Mutating a nanobody against a Paenibacillus glycosyl transferase

The target is a family 2 glycosyl transferase from Paenibacillus, possibly one domain of it: MIVKNESGRYLKQALERHRLYIDDAVIIDDGSTDDTIDICLQALDGIPVKLIRNEVSKFSNEITLRKQQWEETLSVNPQWILNLDADEWFEDRFTTEIRQLLDQSNTHVISFRLYDFWTNSAYREDSNWQAHLFYRPFLLRYNPDFPYVWKETPQHCGRFPENIYQQPNELSNLRLKHFGWANVADRLQKFNRYTLLDPDAVYGLKEQYLSIIDSNPHLIEWVD

The starting nanobody, numbered sequentially rather than by an antibody scheme, is: QVQLQESGGGLVQPGGSLRLSCAASGSTLDDDPPGWYRQVPGKERELVATILSSGYTLFADSARGRFTISRGNAKNTVYLQMNNLKPEDTAVYYCWSAPDDFPGVGTWGQGTQVTVSS

The two are predicted to dock like this:
């Protein structure tokens, strides 16, 4: 997991969930100035943690940060790599089902649907908020004999090497929750950033930005 | 905004084949990676196949090995070749396209019916 200034956000809740289904953690602190590191170590107490501190953030060149994360993760000799952000965790049944899923899998890549939460208990679904129809890779069986290739771009390089789907892959019906939009203050901050700093947004993108502050979003209550 | 139109649906016997086409207008499918979904009445739309921005393809387990997805030469058309069709493949098939960075703002076609019955 890569973290930066996650104090008072979702990091504690995410790690308290993750500790139920991980064997080890690799944490990259990418230049935090708050108690983010203390939150990581307290939430993961009793679990082996490899902690790396970047004094200067590498976020301006995402590929450098993702390659650092990849190399540090490989150094702990993993069988399976779960790569989640600080505001993401699975539905409750993941904890009881994941070990059997991995034991029965003959694949190298498992993809899941990501649900954009608009409250602590409901996700958004409308013409601008349909990401939960898409599958994205979050679990990778490490193969030391596979020639992994990264998308060498400063931004949008992905969580994993771009060629992982050359290996056998599967889709899971287990669901991943994303809380980056669940707090009103976070939504307003992101809205202000996008509308003030990205004035040349593509038409479809601009409609999504405006929808962030929609006073009557279509929300669906989460059912486990 | 891209507009999507599906064609090539119809009635086919079990074991038969169909080729679905999706034509885009207003944009190219290079910018907005395409996919095929299907819906049985009373169920959620489910992924059938998609072409990722990397050029690799994703298939649902029910489609893997029987279906292929491809782009047309003009880069405004996507095809779903469906072979060895089964009664459980009966559904409305939808073309979908979304920007890589903003998949939640994608566009649906109006759908084409596929019916597999003896």
């Amino acid at each position: 997991m890569i973290v930066k200034n996650e104090s008072g956000r979702y990091l504690k809740q995410a790690l308290e969930r993750h500790r139920l289904y991980i064997d080890d953690a690799v944490i990259i602190d990418d230049g935090s100035t708050d108690d983010t590191i203390d939150i990581c170590l307290q939430a993961l107490d009793g679990i082996p943690v490899k902690l790396i501190r970047n004094e200067v953030s590498k976020f301006s060149n995402e590929i450098t940060l993702r390659k650092q994360q990849w190399e540090e993760t490989l150094s702990v000799n993993p069988q399976w790599i779960l790569n989640l952000d600080a505001d993401e965790w699975f539905e409750d049944r993941f904890t009881t089902e994941i070990r059997q899923l991995l034991d029965q899998s003959n694949t190298h890549v498992i993809s899941f649907r990501l649900y954009d939460f608009w409250t602590n208990s409901a996700y958004r679904e409308d013409s601008n908020w349909q990401a939960h129809l898409f599958y994205r890779p979050f679990l990778l069986r490490y193969n030391p004999d596979f020639p992994y290739v990264w998308k060498e771009t400063p931004q949008h390089c992905g969580r994993f090497p771009e060629n992982i789907y050359q290996q056998p892959n599967e889709l899971s019906n287990l669901r991943l929750k994303h809380f980056g939009w669940a707090n009103v203050a976070d939504r307003l901050q992101k809205f202000n950033r996008y509308t003030l700093l990205d004035p040349d947004a593509v038409y479809g993108l601009k409609e999504q930005y405006l929808s962030i502050i929609d006073s009557n979003p279509h929300l669906i209550e989460w059912v486990d | 905004q891209v507009q999507l139109q599906e064609s090539g649906g119809g009635l086919v016997q079990p074991g038969g084949s169909l080729r679905l086409s999706c034509a885009a207008s207003g944009s190219t499918l290079d910018d907005d990676p395409p996919g095929w979904y299907r819906q049985v009445p009373g169920k959620e739309r489910e992924l059938v196949a998609t072409i990722l921005s990397s050029g690799y393809t994703l298939f649902a387990d029910s489609a893997r090995g029987r279906f292929t997805i491809s782009r047309g030469n003009a880069k405004n058309t996507v095809y779903l070749q469906m072979n060895n069709l089964k009664p459980e493949d009966t559904a409305v098939y939808y073309c979908w396209s979304a920007p890589d960075d903003f998949p939640g703002v994608g566009t649906w076609g109006q759908g084409t019916q596929v019916t597999v019955s003896s």

All structures and changes in binding described here are computed predictions, not measurements.

In terms of binding, is the nanobody's A98V, D101Y variant an improvement or a regression over the starting design? A large predicted regression. In the binder's CDR3 loop, A98 rests against target F134 and D101 against target H156. Both replacements are bulkier and may crowd the loop, but the variant cannot be placed reliably on the target. The starting design remains the parent, the design to which mutations are made.

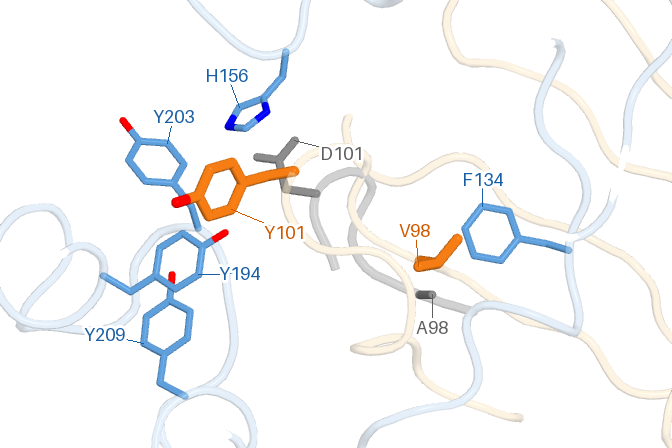
D101Y and A98V near target F134 and H156, with old side chains gray, new ones orange and target residues blue. The close-ups each come from a single predicted structure, whose polar contacts are dashed; the text counts only contacts that most of the models share.

Would D101Q with P103G make this binder worse or better at binding? Far worse, by prediction. The parent's P103 lies against target F134, and glycine removes that ring while probably loosening the loop. With no dependable bound structure, this cannot be separated from the loss of charge beside target H156.

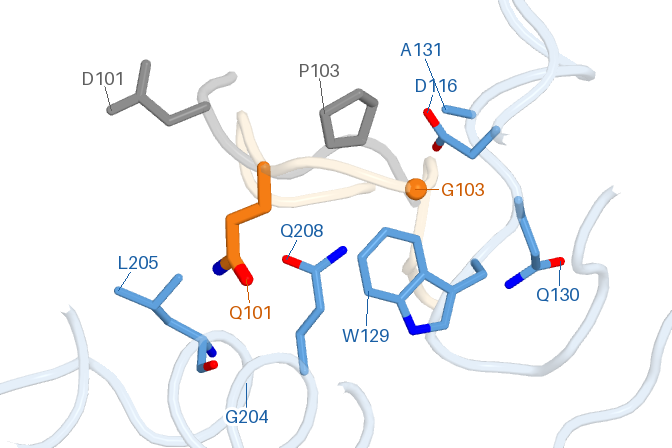
P103G and D101Q laid onto the parent's pose, near target W129, Q130 and A131.

Does the L58S, P103V, G104D variant still hold onto the target as well as before? No, its predicted hold is much weaker. In the parent, binder L58 meets target Y165, P103 meets F134, and the G104 backbone hydrogen-bonds to the backbone of target W129 and Q130. All these contacts are at risk, but the variant's placement is too uncertain to show which matters.

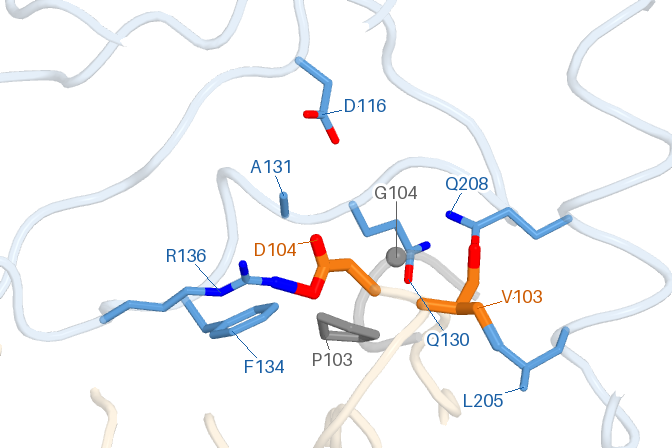
G104D and P103V near target D116, Q130 and F134.

What is the net effect on binding when the parent receives P103T and G104Q? A large net loss is predicted, again without a trustworthy pose. Proline followed by glycine often favors a tight turn, so replacing both may upset the shape that presents CDR3 to target W129, Q130 and F134.

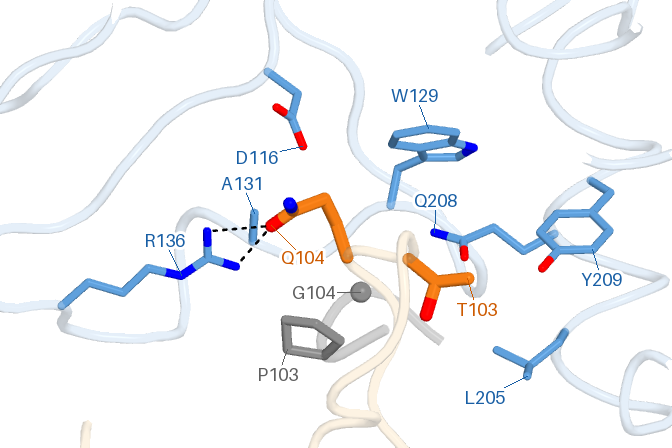
G104Q and P103T near target D116, W129 and A131.

Does the F102Q, P103Y variant lose affinity? Yes, predicted affinity falls sharply. Glutamine replaces the binder ring that leans on target L205, and a large tyrosine replaces the proline against target F134. Lost hydrophobic contact and altered loop shape are both plausible causes, though no clear binding mode emerges.

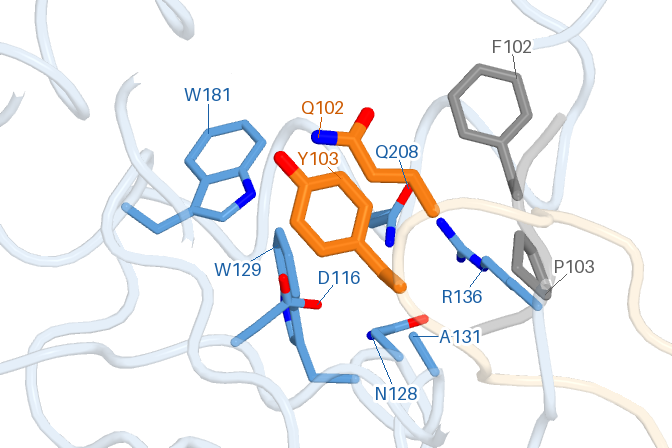
P103Y and F102Q laid onto the parent's pose, near target W129, A131 and Q208.

Is the Y56L, F102L, G104N variant an improvement or a regression? A severe regression in computed binding, with no reliable placement. Binder Y56, in CDR2, lies across target N163, Y165 and Q166 and hydrogen-bonds to Q166. A leucine side chain cannot make that bond, but the CDR3 mutations, beside target L205 and Q130, could equally be responsible.

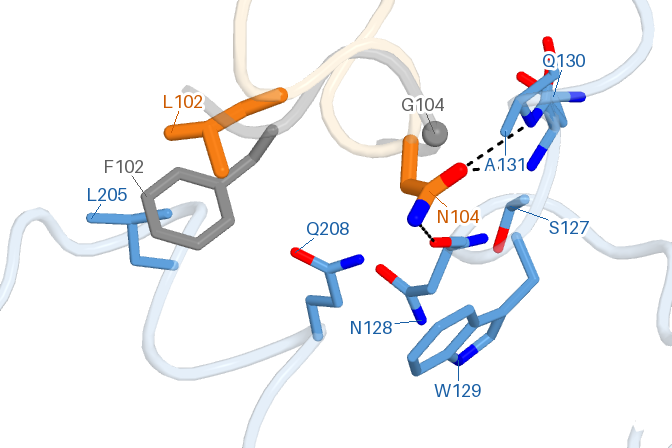
G104N and F102L near target W129, Q130 and L205.

Would S54G, D100E and G104N together make binding worse or better? Better, by prediction, and this variant becomes the parent. Binder N104 keeps the backbone bond to target Q130, drops the one to W129 and adds packing against A131. Binder S54 only grazed target E162, and E100 only grazes K151, so N104 is the likeliest contributor, although it is not isolated. The gain comes despite lost contacts at binder L58, R64 and V105. Since G104N also appears in the previous trial, that loss probably depends on its companions.

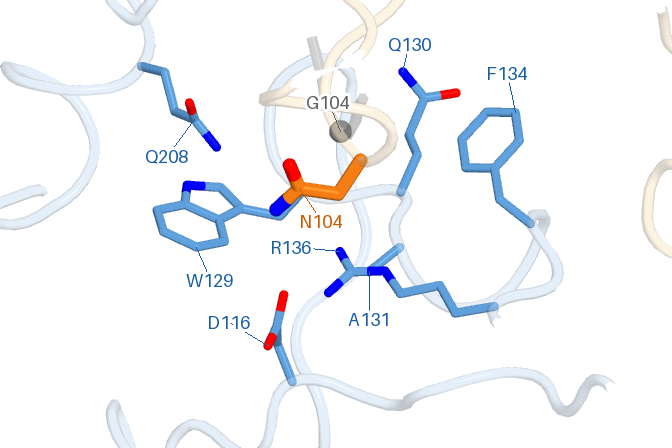
G104N among target D116, W129, Q130 and A131.

With P34V and F102N, does the binder hold on as well as before? Yes, it is predicted to hold even better, and both mutations are carried forward. Binder F102, which in this parent lies against target H156, Y203 and G204, gives way to an amide that hydrogen-bonds to target Q208. Position 34, in CDR1, stays off the target but may reshape its surroundings, as binder P33 and L52 now reach target F134. Binder T57 gains a backbone bond to target N169, while E44 and Y56 lose polar contacts. Neither mutation can be credited alone.

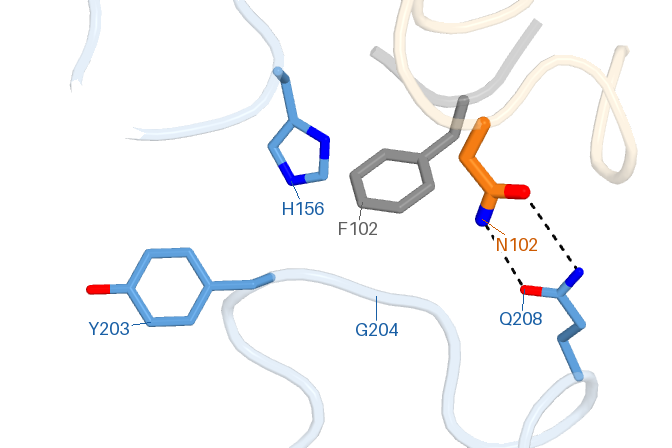
F102N near target H156, Y203, G204 and Q208.

What is the net effect of L58S and P103A? A net loss in modelled binding, so the parent stays. In CDR2, S58 gains a hydrogen bond to target N169 and still touches L171, but gives up Y165. Binder A103 keeps target A131 but no longer reaches F134. The new polar contact apparently does not repay the lost aromatic packing.

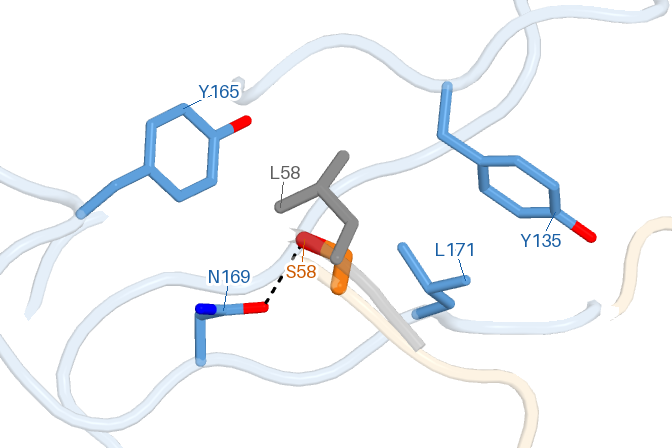
L58S near target Y165, N169 and L171.

Does the F59N, D101N, P103F variant lose affinity? Yes, it is expected to. Binder position 59 still only brushes target L171, and N101 still meets H156. F103 keeps target F134 but loses A131, while binder P33 and L52 come away from F134. The larger ring may disturb the fit there, though the other mutations could contribute.

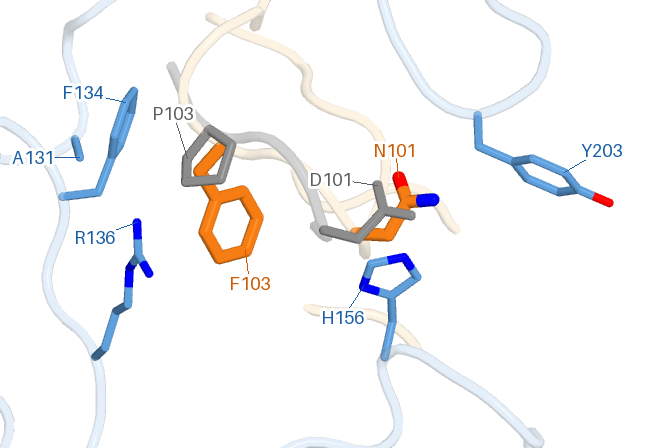
P103F and D101N near target A131, F134 and H156.

Is the D31G, V105I variant an improvement or a regression? Neither; its predicted binding is on par, and the parent is kept. Binder position 31 has no lasting contact either way, and I105 sits against target L205 and Q208 as valine does. This spot seems to accept an extra carbon without rewarding it.

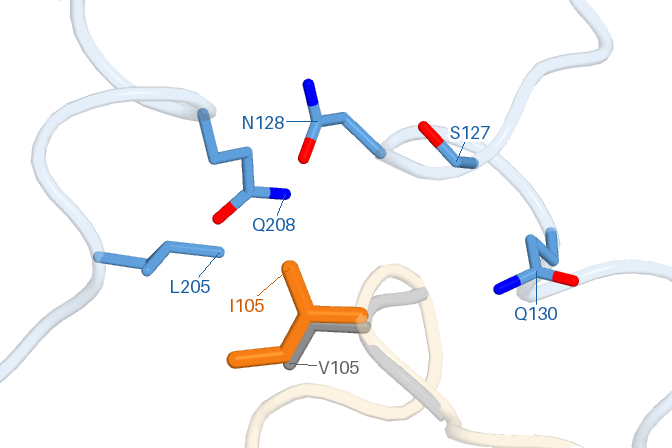
V105I near target L205 and Q208.

Would L58Q, F59T and N104M make binding worse or better? Worse, by prediction. In the current parent, binder N104 hydrogen-bonds to target D116 and to the backbone of Q130 and A131. Methionine settles against target W129 and Q208 but makes none of those bonds. Binder Q58 retains target Y165 and L171 and adds a bond to S111, and position 59 remains marginal, so the lost network at 104 is the most plausible cause.

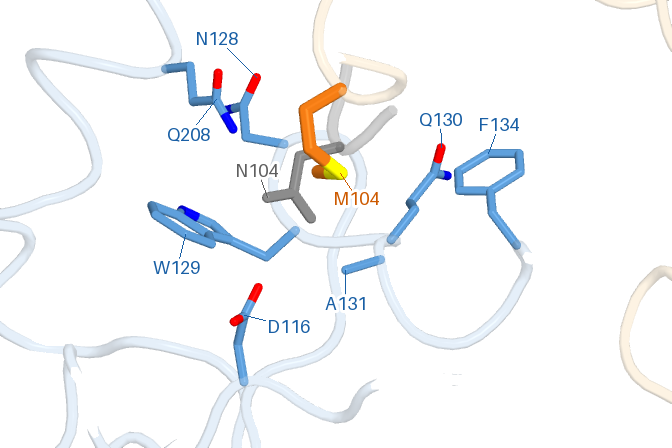
N104M among target D116, W129, Q130 and Q208.

Does the L52P, D101P variant hold on as well as the parent? No, its computed hold is far weaker. In CDR2, P52 keeps target Y165 but loses F134, while P101 still meets H156. Binder T57 and R64 also lose their bonds to target N169. Proline restricts the backbone and lacks an amide hydrogen, so distortion of either loop may explain a loss this large.

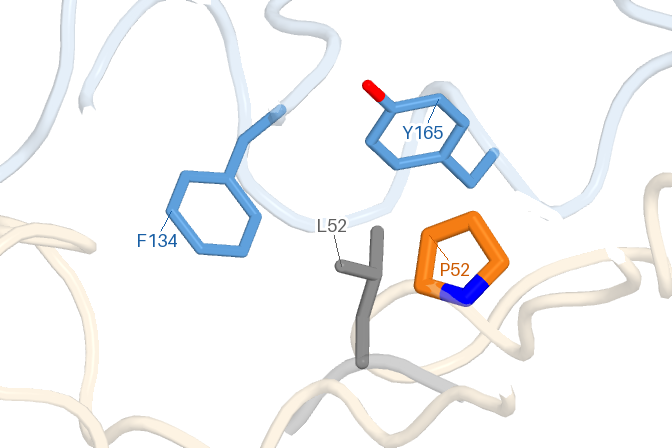
L52P near target F134 and Y165.

What is the net effect of L52I and N104S? No net effect on binding is predicted, and the parent stays. Binder I52 preserves the contacts with target F134 and Y165. S104 loses the bond to target D116 but pairs its backbone with those of W129 and Q130. The contrast with methionine suggests that bonding to this stretch of backbone matters more than reaching D116.

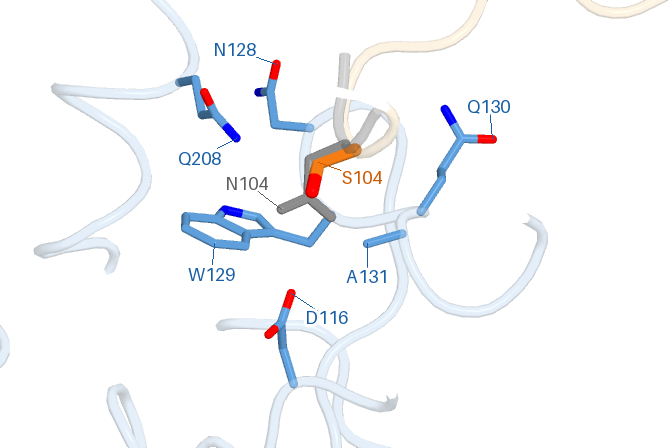
N104S near target D116, W129 and Q130.

Does the Y56W, P103L variant lose affinity? No, predicted affinity is preserved, though neither mutation is carried forward. Binder W56 still covers target Y165 and Q166 while losing N163. L103 keeps both target A131 and F134 and adds R136. Proline is therefore not essential at 103 in this parent, perhaps because leucine covers the same surface.

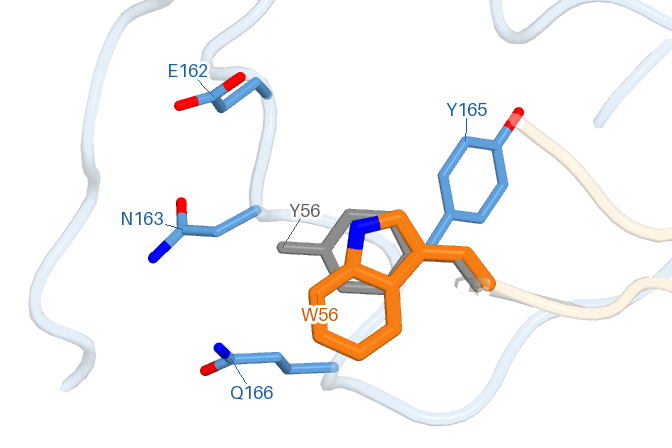
Y56W near target N163, Y165 and Q166.

Is the L29I, D32L, A98G variant an improvement or a regression? A predicted improvement, and it becomes the parent. None of these CDR1 and CDR3 positions steadily touches the target in either design. Elsewhere, binder Y37 moves from target L133 to F134, P33 leaves F134, and E44 regains its salt bridge with target R113 while nearing the like-charged E125. The contacts do not clearly explain the gain, which may come from loop shape.

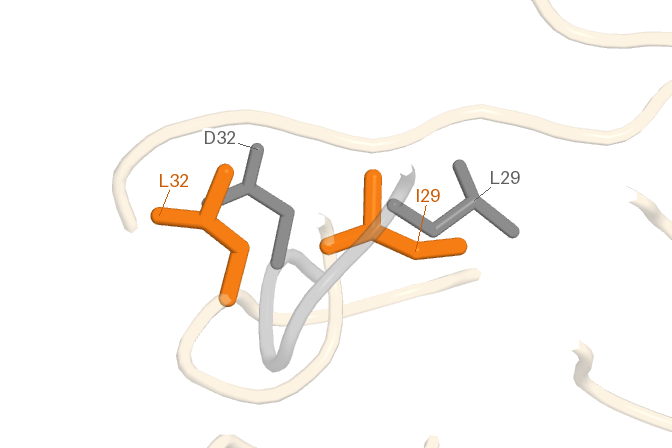
L29I and D32L, with no target residue close enough to be drawn.

This variant is the best overall, with a confidently modelled interface and far better predicted binding than the start. It carries L29I, D32L, P34V, S54G, A98G, D100E, F102N and G104N: QVQLQESGGGLVQPGGSLRLSCAASGSTIDDLPVGWYRQVPGKERELVATILSGGYTLFADSARGRFTISRGNAKNTVYLQMNNLKPEDTAVYYCWSGPEDNPNVGTWGQGTQVTVSS

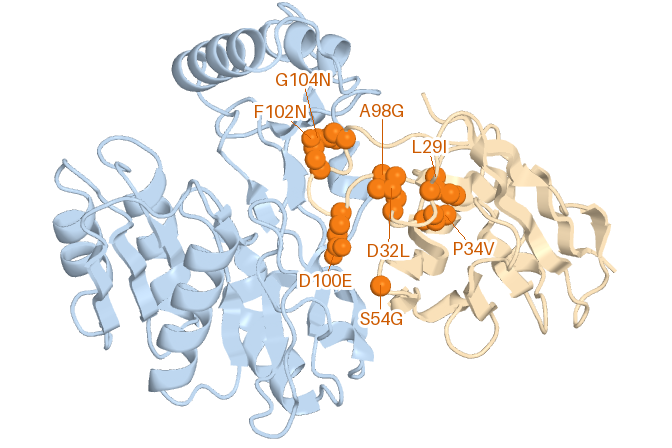
The final complex, with the target pale blue, the binder pale orange and side chains that differ from the start as orange spheres.

The predictions favor a binder that surrounds target F134 with nonpolar surface, here from framework Y37, W96 and W108 and from CDR3 position 103. At 103, proline or leucine touches both target A131 and F134. At 104, they favor a small polar residue that bonds to the target backbone around Q130: asparagine, which also reaches D116, or serine. Binder D101 meets target H156, valine or isoleucine at 105 covers L205, and position 102 need not be aromatic.

Around target Y165, the favored designs keep an aromatic residue at binder position 56, leucine or isoleucine at 52 and leucine at 58. Binder T57 and R64 add hydrogen bonds to target N169, L47 rests on Y135, and E44 pairs with R113.

The predictions disfavor replacing the binder's P103 and G104 together, putting prolines at 52 and 101, shrinking 58 to serine and placing methionine at 104. Every variant that replaces D101 also fares worse. Because all these mutations come in combinations, each preference for a single position remains an inference.